The binder covers a largely helical patch on its target, 5-carboxymethyl-2-hydroxymuconate isomerase from Streptomycetaceae. Two helices present alanines and other nonpolar side chains among polar and charged ones, and neighbouring loops extend the surface. The binder is an antibody Fv, made of a VH and a VL chain.

Target sequence: MPHLTVEYSANTAGSFDPRSLAEDLHQAVVTIAGGRAGGCKTRFVRQDEVYIADGSPHYAMVHLEIALLSGRTAETKRALSAAAIDLLRRHVAPMPRFEVQCSVDIRDLDGDAYARHDEPRTEQ

Starting binder: VH: QVQLVQSGAEVKKPGASVKVSCKGSGYTSLVFAIHWVRQAPGQRLEWIGEIVFLIGTPKYNQKFKGRVTLTVDISASTAYMELSSLRSEDTAVYYCARVHFNFYKDDLEVIWGQGTLVTVSS VL: DVVMTQSPLSLPVTPGEPASISCRSSQSLDDIFGNDNLNWYLQKPGQSPQLLIYGASNRASGVPDRFSGSGSGTDFTLKISRVEAEDVGVYYCMQTLQVPHTFGQGTKVEIK

Predicted structure:
Amino acid sequence: MPHLTVEYSANTAGSFDPRSLAEDLHQAVVTIAGGRAGGCKTRFVRQDEVYIADGSPHYAMVHLEIALLSGRTAETKRALSAAAIDLLRRHVAPMPRFEVQCSVDIRDLDGDAYARHDEPRTEQ
Amino acid sequence: QVQLVQSGAEVKKPGASVKVSCKGSGYTSLVFAIHWVRQAPGQRLEWIGEIVFLIGTPKYNQKFKGRVTLTVDISASTAYMELSSLRSEDTAVYYCARVHFNFYKDDLEVIWGQGTLVTVSS
Amino acid sequence: DVVMTQSPLSLPVTPGEPASISCRSSQSLDDIFGNDNLNWYLQKPGQSPQLLIYGASNRASGVPDRFSGSGSGTDFTLKISRVEAEDVGVYYCMQTLQVPHTFGQGTKVEIK
């Protein structure tokens, strides 16, 4: 049920391995915020058109949103965002010609309004 | 394969401090928890606290608040537990344990260190 | 703190015989995600503990299928379908719902 969205500027494409980053992010969610790993879903959204600050082409961005069912403490959410930002820093390869601006936001999902349905796999 | 090796046995006087190390090898994940658990002679296991290895964020059993400090040294792959103001009832074997969910196997992995005997006597 | 109560505290067994250990918590171990926050550990003589069961019923990797866990809420059971000589030691339940995590008293399983 955690939903993770990594939105990144096109000039950072190829600077990180999406699969490796998602694996570490899912581990951070389970380790720090609790719950089961099987519900984590991460998507990567490339942005081909961005305008950052004054629009200079040397700016780049990677923004992560983590949406969790409500009920975690502010301390737990701060620990998760701290871990997540450190993971972004470790995964994005050095890009010395760019100023890469990374950010993380933790958002609560309203458990009373959240719905899901899983269609089971019936064939190999 | 993950292994945890703890520092050797310690003999301390009341009022002293002890710092137990827990050195890991074979880590393939950046994020996991190190738990600290102790066992006094003939007693049940007792949870002391945990620390998230990547960011060094601890949680403590309030029984030990003010006397225990958990830290990590990521570059040395080592977690530490320091217990201060030692009393005779702190005599126990102290364990570290790595708790990590393996997504490929869909199971929880818990690997324990060998234990460190801390003896507090006059 | 959540109090964990095991029974029996001593369990002499004959190899090949089934064994059953009960664990009761002072409050429900269900969380808002529907998980049961209960683990079972075995501490063999002279060894560190080892995980057998997590989440009340999930067998850890490498643990023989003669071990099974069941229960929910406040009442949990570990079963060994056919006890082997290597199964001797002290079995602990541990709740992971609340800090501090807490253990039961232990159940000493030994060959009679």

Nothing here has been tested at the bench; the structures and the effects on binding are all a model's predictions. Numbering runs sequentially along each chain and follows no antibody scheme. Binder residues carry VH or VL, and all others belong to the target. Each design is compared with the baseline, the best binder up to that point.

## Design 1: VH L30D

Let's talk about VH L30D, which is predicted to hurt binding. In the starting binder, this CDR-H1 leucine rests against target D24 and L87, bridging the two helices. With aspartate there, the model cannot place the binder reliably, so there are no new contacts to read. A negative charge plausibly makes a poor neighbour for both the acidic D24 and the nonpolar L87. The leucine stays.

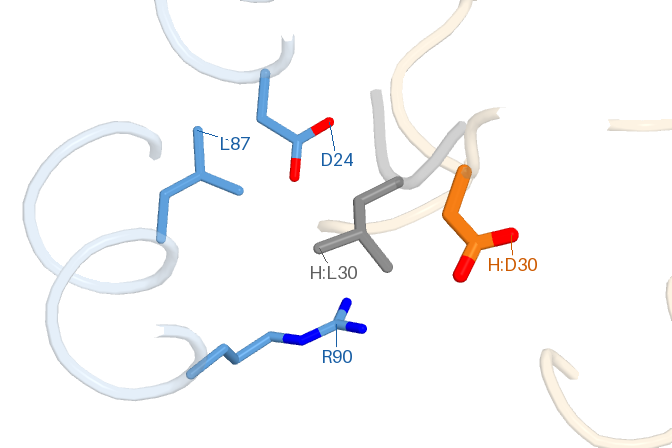
VH L30D beside target D24, L87 and R90, with the old side chain in gray, the new one in orange and target residues in blue. Throughout, dashed lines are the polar contacts of just the one model drawn; the discussion ignores those that don't recur across predictions.

## Design 2: VH F103I

If the binder is given VH F103I, it is expected to bind about as well as before. The CDR-H3 phenylalanine lies against target H26, Q27 and A37. Isoleucine keeps H26 and A37 and trades Q27 for E23, against which VH Y104 now also settles. A branched hydrocarbon seems able to stand in for the ring, but without a gain the baseline is unchanged.

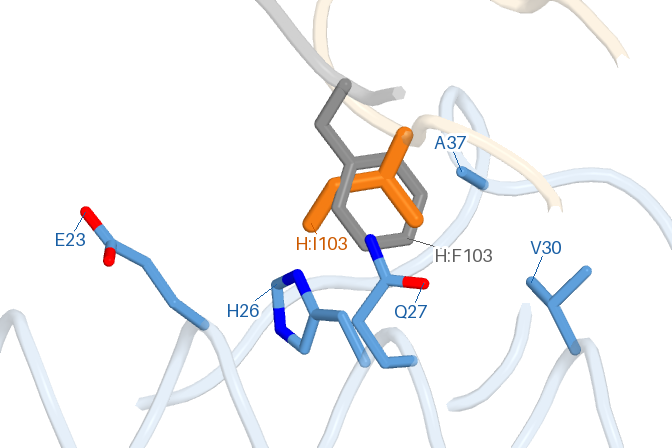
VH F103I with target E23, H26, Q27, V30 and A37.

## Design 3: VH I55F

Under VH I55F, predicted binding is essentially unaffected. This CDR-H2 isoleucine sits on target A79 and A83, whose small side chains let it come close to the helix. Phenylalanine leaves A79, keeps A83 and reaches target I32, D86 and L87.

Its neighbours adjust. VH V52 loses target I32, VH V31 and VH L54 both lose L87, and VH V31 picks up D24. The ring appears mostly to take over surface that other residues already cover, which may explain the even result. The edit is not kept.

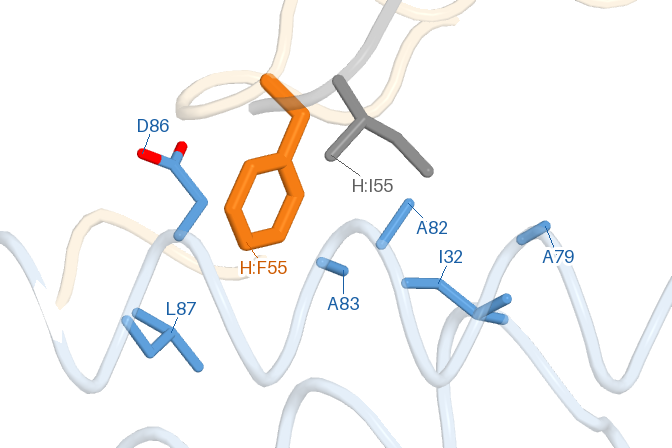
VH I55F among target I32, A79, A82, A83, D86 and L87.

## Design 4: VL I32L

Now consider VL I32L, which makes no clear difference to modelled binding. The CDR-L1 isoleucine only grazes target S70 and G71, and leucine brushes L69 and S70 just as lightly. Exchanging similar side chains at the rim probably alters little buried surface. The baseline keeps its isoleucine.

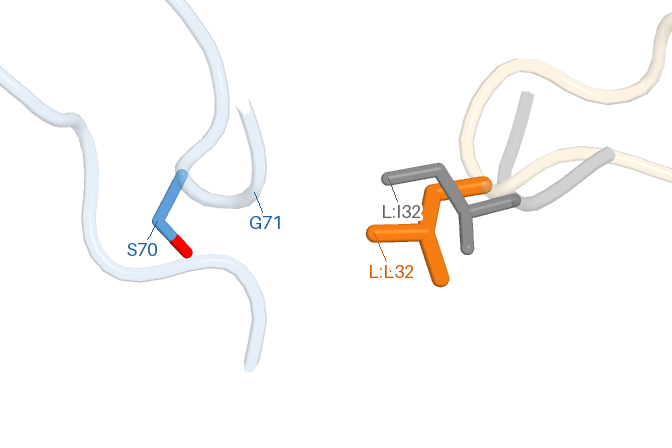
VL I32L next to target S70 and G71.

## Design 5: VH T57A

Given VH T57A, the binder is predicted to bind the target better. The CDR-H2 threonine makes only glancing contact with target A79, and alanine has no lasting contact at all, so the contacts do not explain the gain. One possibility is that a smaller side chain lets the loop carrying VH L54 and VH I55 settle more comfortably. VH T57A enters the baseline.

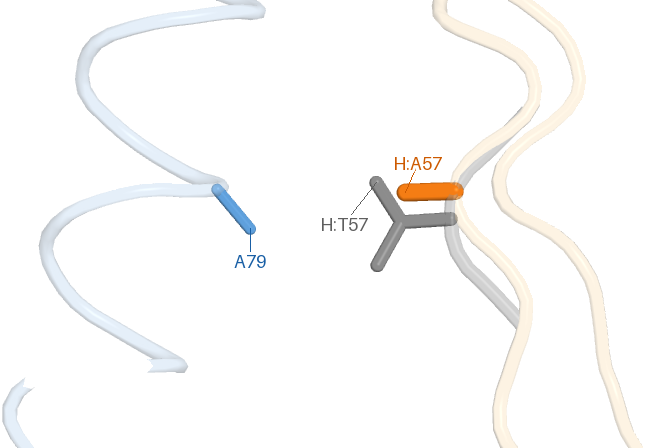
VH T57A near target A79.

## Design 6: VH F103S

Under VH F103S, computed binding is worse. In the current baseline, the phenylalanine covers target H26, Q27, V30 and A37. Serine replaces that packing with a hydrogen bond to Q27, while VH V31 gains contact with target T31. Set beside the tolerated isoleucine, this suggests that the site needs nonpolar bulk. A surface hydrogen bond often earns little, because both partners must give up water to form it. The edit is dropped.

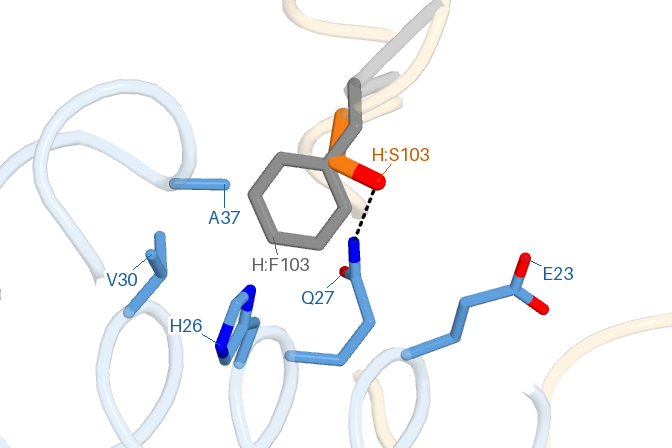
VH F103S shown against target E23, H26, Q27, V30 and A37.

## Design 7: VH V31F

Let's turn to VH V31F, which is predicted to hurt binding badly. This CDR-H1 valine nestles among target D24, Q27, A28 and L87, where the helices meet. With phenylalanine, the model finds no dependable arrangement of the complex. The likely reason is size, since a space that fits valine may have no room for a ring. The baseline retains valine.

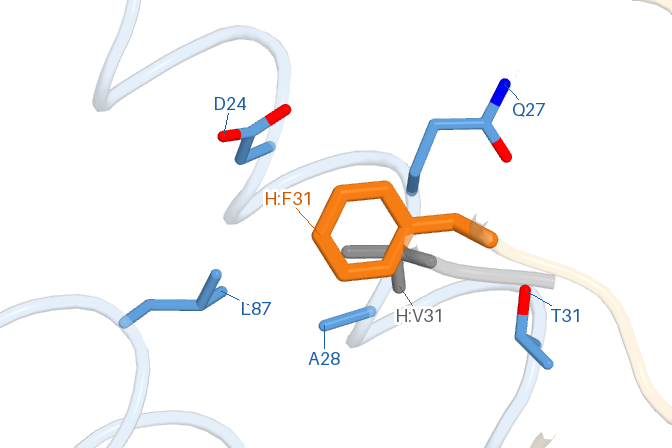
VH V31F with target D24, Q27, A28, T31 and L87.

## Design 8: VH I55K

If the binder carries VH I55K, it is expected to bind far worse. Isoleucine now lies across target A79, A82 and A83. Lysine keeps A83 and reaches D86, and elsewhere VH L30 gains contact with L87. Although D86 is acidic, no salt bridge appears. Both isoleucine and phenylalanine are accepted here, so the penalty probably comes from bringing a charge onto a nonpolar patch. The baseline stands.

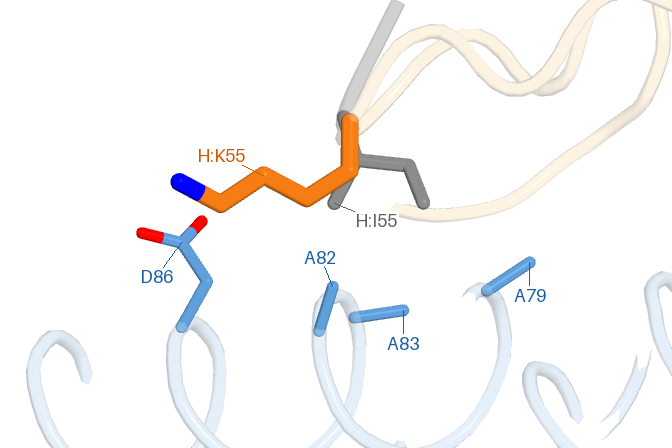
VH I55K alongside target A79, A82, A83 and D86.

## Design 9: VH F32N

With VH F32N, expected binding is worse. The CDR-H1 phenylalanine only skims target T31, whereas asparagine forms a hydrogen bond to Q27. CDR-H2 contacts shift as well: VH V52 moves from target I32 to T31, and VH I55 gives up A79 and A82 for target I32. The ring may help position the binder's loops, a job that its slight target contact would not reveal. Phenylalanine stays.

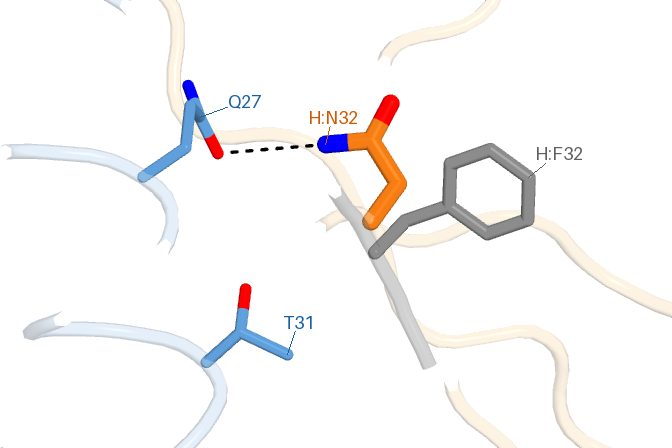
VH F32N near target Q27 and T31.

## Design 10: VH F103R

Take VH F103R, which is predicted to weaken binding. Arginine leans on target E23 and Q27 but loses the ring's contacts with H26, V30 and A37. Arginine is large, so bulk alone seems insufficient. Both it and serine abandon H26 and A37, while isoleucine keeps them, which points to nonpolar packing there as the important feature. The edit is set aside.

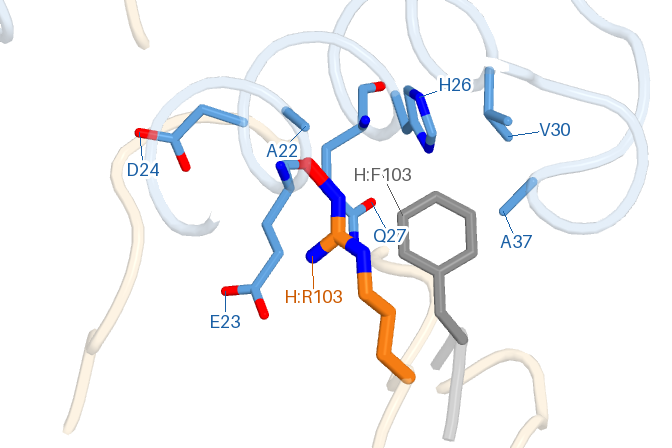
VH F103R with target residues including E23, H26, Q27, V30 and A37.

## Design 11: VH F101L

A binder given VH F101L is predicted to bind much as the baseline does. This CDR-H3 residue makes a backbone hydrogen bond to target Q27 with either side chain, while its packing moves from A37 to V30. Keeping that bond and exchanging one nonpolar partner for another plausibly leaves the balance even. The edit is not carried forward.

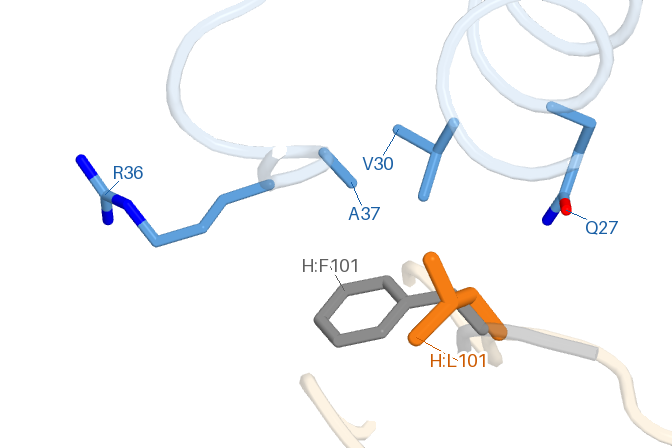
VH F101L beside target Q27, V30, R36 and A37.

## Design 12: VL D36T

Under VL D36T, predicted binding is better. Neither side chain at this CDR-L1 position stays in touch with the target. The only contact change is that VH F103 loses target V30, which does not account for an improvement. Removing a negative charge might favor a useful loop shape, but that is conjecture. VL D36T joins VH T57A in the baseline.

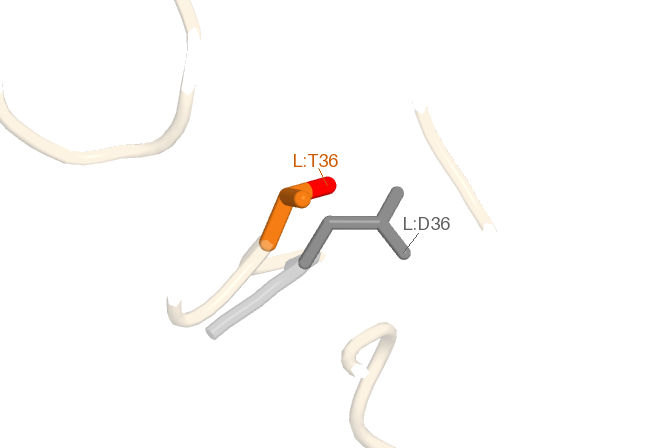
VL D36T, with no target residue close enough to be drawn.

## Design 13: VH L54M

Let's look at VH L54M, which is expected to hurt binding. The CDR-H2 leucine presses against target A83, L87 and R90, on successive turns of one helix. Methionine keeps A83 and L87 but loses R90. Elsewhere, VH V31 gains target T31 and VL N35 gains R36. Since both side chains are nonpolar, shape is the likelier issue: branched leucine may fill the site better than flexible methionine. Leucine remains.

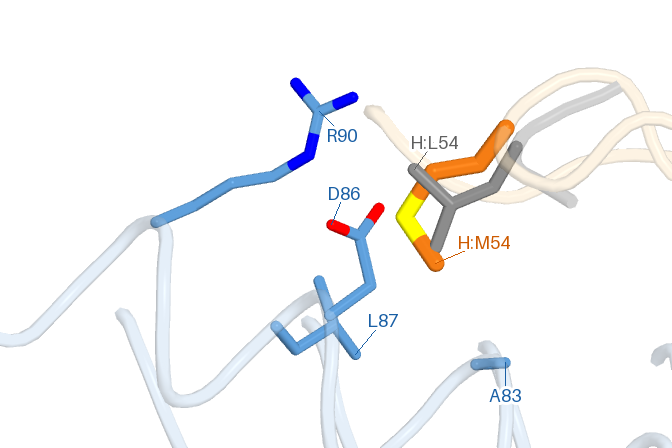
VH L54M against target A83, D86, L87 and R90.

## Design 14: VH H100R

If the binder is given VH H100R, it is predicted to bind better. The CDR-H3 histidine both rests on target Q27 and hydrogen-bonds to it. Arginine keeps the packing, loses the bond and gains no new partner, so the contacts leave the improvement unexplained. Longer-range attraction to acidic target residues is one untested possibility. VH H100R is added to the baseline.

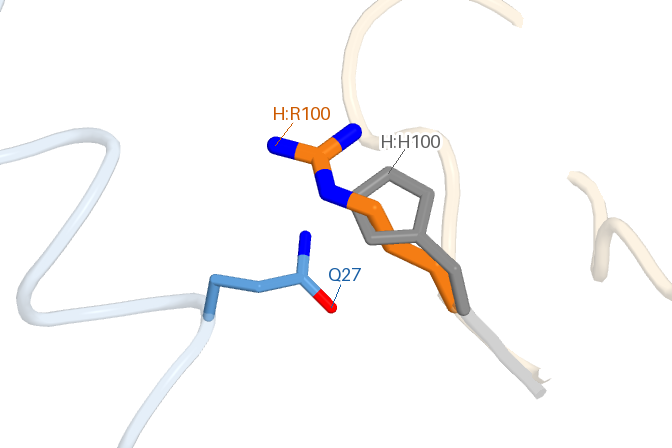
VH H100R next to target Q27.

## Design 15: VH V31N

Under VH V31N, modelled binding is far worse. Valine still sits among target D24, Q27, A28 and L87, and with asparagine the binder's placement becomes too uncertain to interpret. Asparagine is much nearer valine's size than phenylalanine is, but its amide is probably costly to bury beside A28 and L87. Together, the two edits suggest that this position must be both compact and nonpolar. Valine is kept.

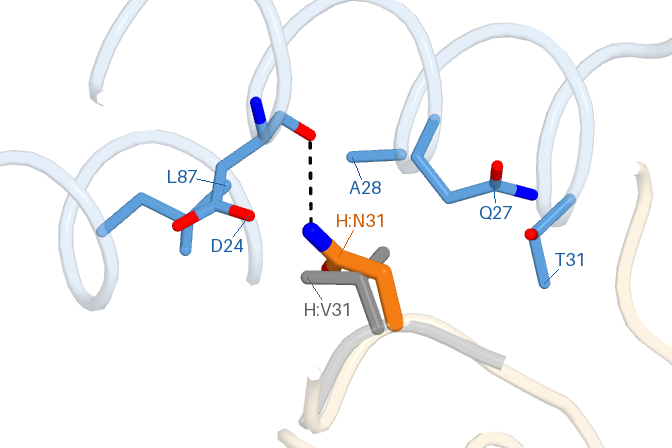
VH V31N among target D24, Q27, A28, T31 and L87.

## Design 16: VL I32G

Let's talk about VL I32G, which leaves predicted binding about the same. Glycine gives up the isoleucine's faint contact with target S70, and nearby contacts rearrange. VL F33 trades target G35 for G71, VL N35 hydrogen-bonds to the backbone of target G34, and VH F101 gains V30. With leucine and glycine both tolerated, this side chain seems to contribute little. The baseline is unchanged.

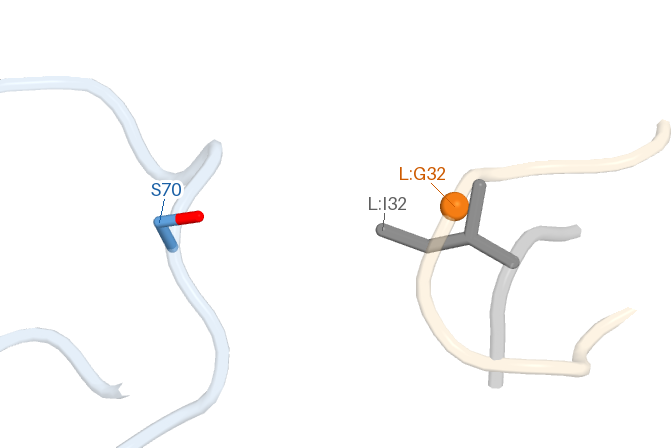
VL I32G near target S70.

## The resulting binder

The best design is VH T57A + VH H100R + VL D36T. It is predicted to bind far better than the starting binder, and its interface is modelled with confidence.

Final sequence: VH: QVQLVQSGAEVKKPGASVKVSCKGSGYTSLVFAIHWVRQAPGQRLEWIGEIVFLIGAPKYNQKFKGRVTLTVDISASTAYMELSSLRSEDTAVYYCARVRFNFYKDDLEVIWGQGTLVTVSS VL: DVVMTQSPLSLPVTPGEPASISCRSSQSLDDIFGNTNLNWYLQKPGQSPQLLIYGASNRASGVPDRFSGSGSGTDFTLKISRVEAEDVGVYYCMQTLQVPHTFGQGTKVEIK

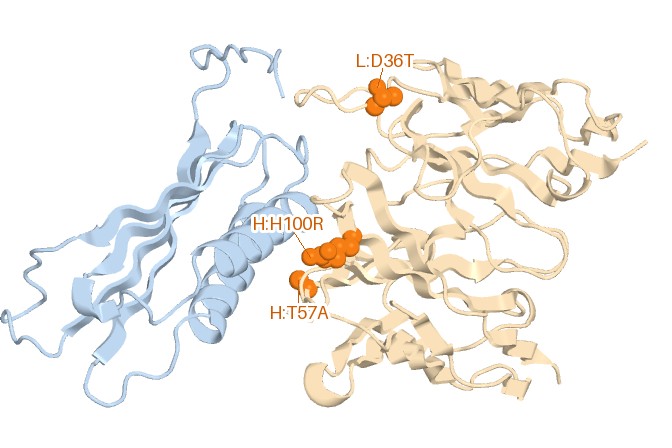
The whole final complex, with the target in pale blue, the binder in pale orange and side chains that differ from the start as orange spheres.

## What this target wants

The predictions favor well-fitted nonpolar side chains on the two helices. VH V31 sits between them and accepts neither the bulky phenylalanine nor the polar asparagine. VH L54 covers target A83, D86, L87 and R90, and is preferred to methionine. VH I55 covers A79, A82 and A83, where phenylalanine is tolerated and lysine strongly disfavored. VH F103 covers H26, Q27 and A37, and can give way to isoleucine but not to serine or arginine. VH V52, never edited, adds contact with target I32.

Polar contacts surround this core. VH F101 makes a backbone hydrogen bond to target Q27, VH R100 lies against the same residue, and VH S29 bonds to D24. On the target's loops, VL F33 rests on G35, L69 and R72, while VL G34 and VL N35 hydrogen-bond to R36 and G35 respectively. No edit tests VH S29 or these VL residues directly.

The predicted gains come from alanine at VH 57, threonine at VL 36 and arginine at VH 100, none of which acquires a new target partner. The predictions therefore favor preserving the nonpolar core and exploring the positions around it. They argue against aspartate at VH 30, against replacing the lightly engaged VH F32 with asparagine, and against trading nonpolar packing for a charge or a surface hydrogen bond.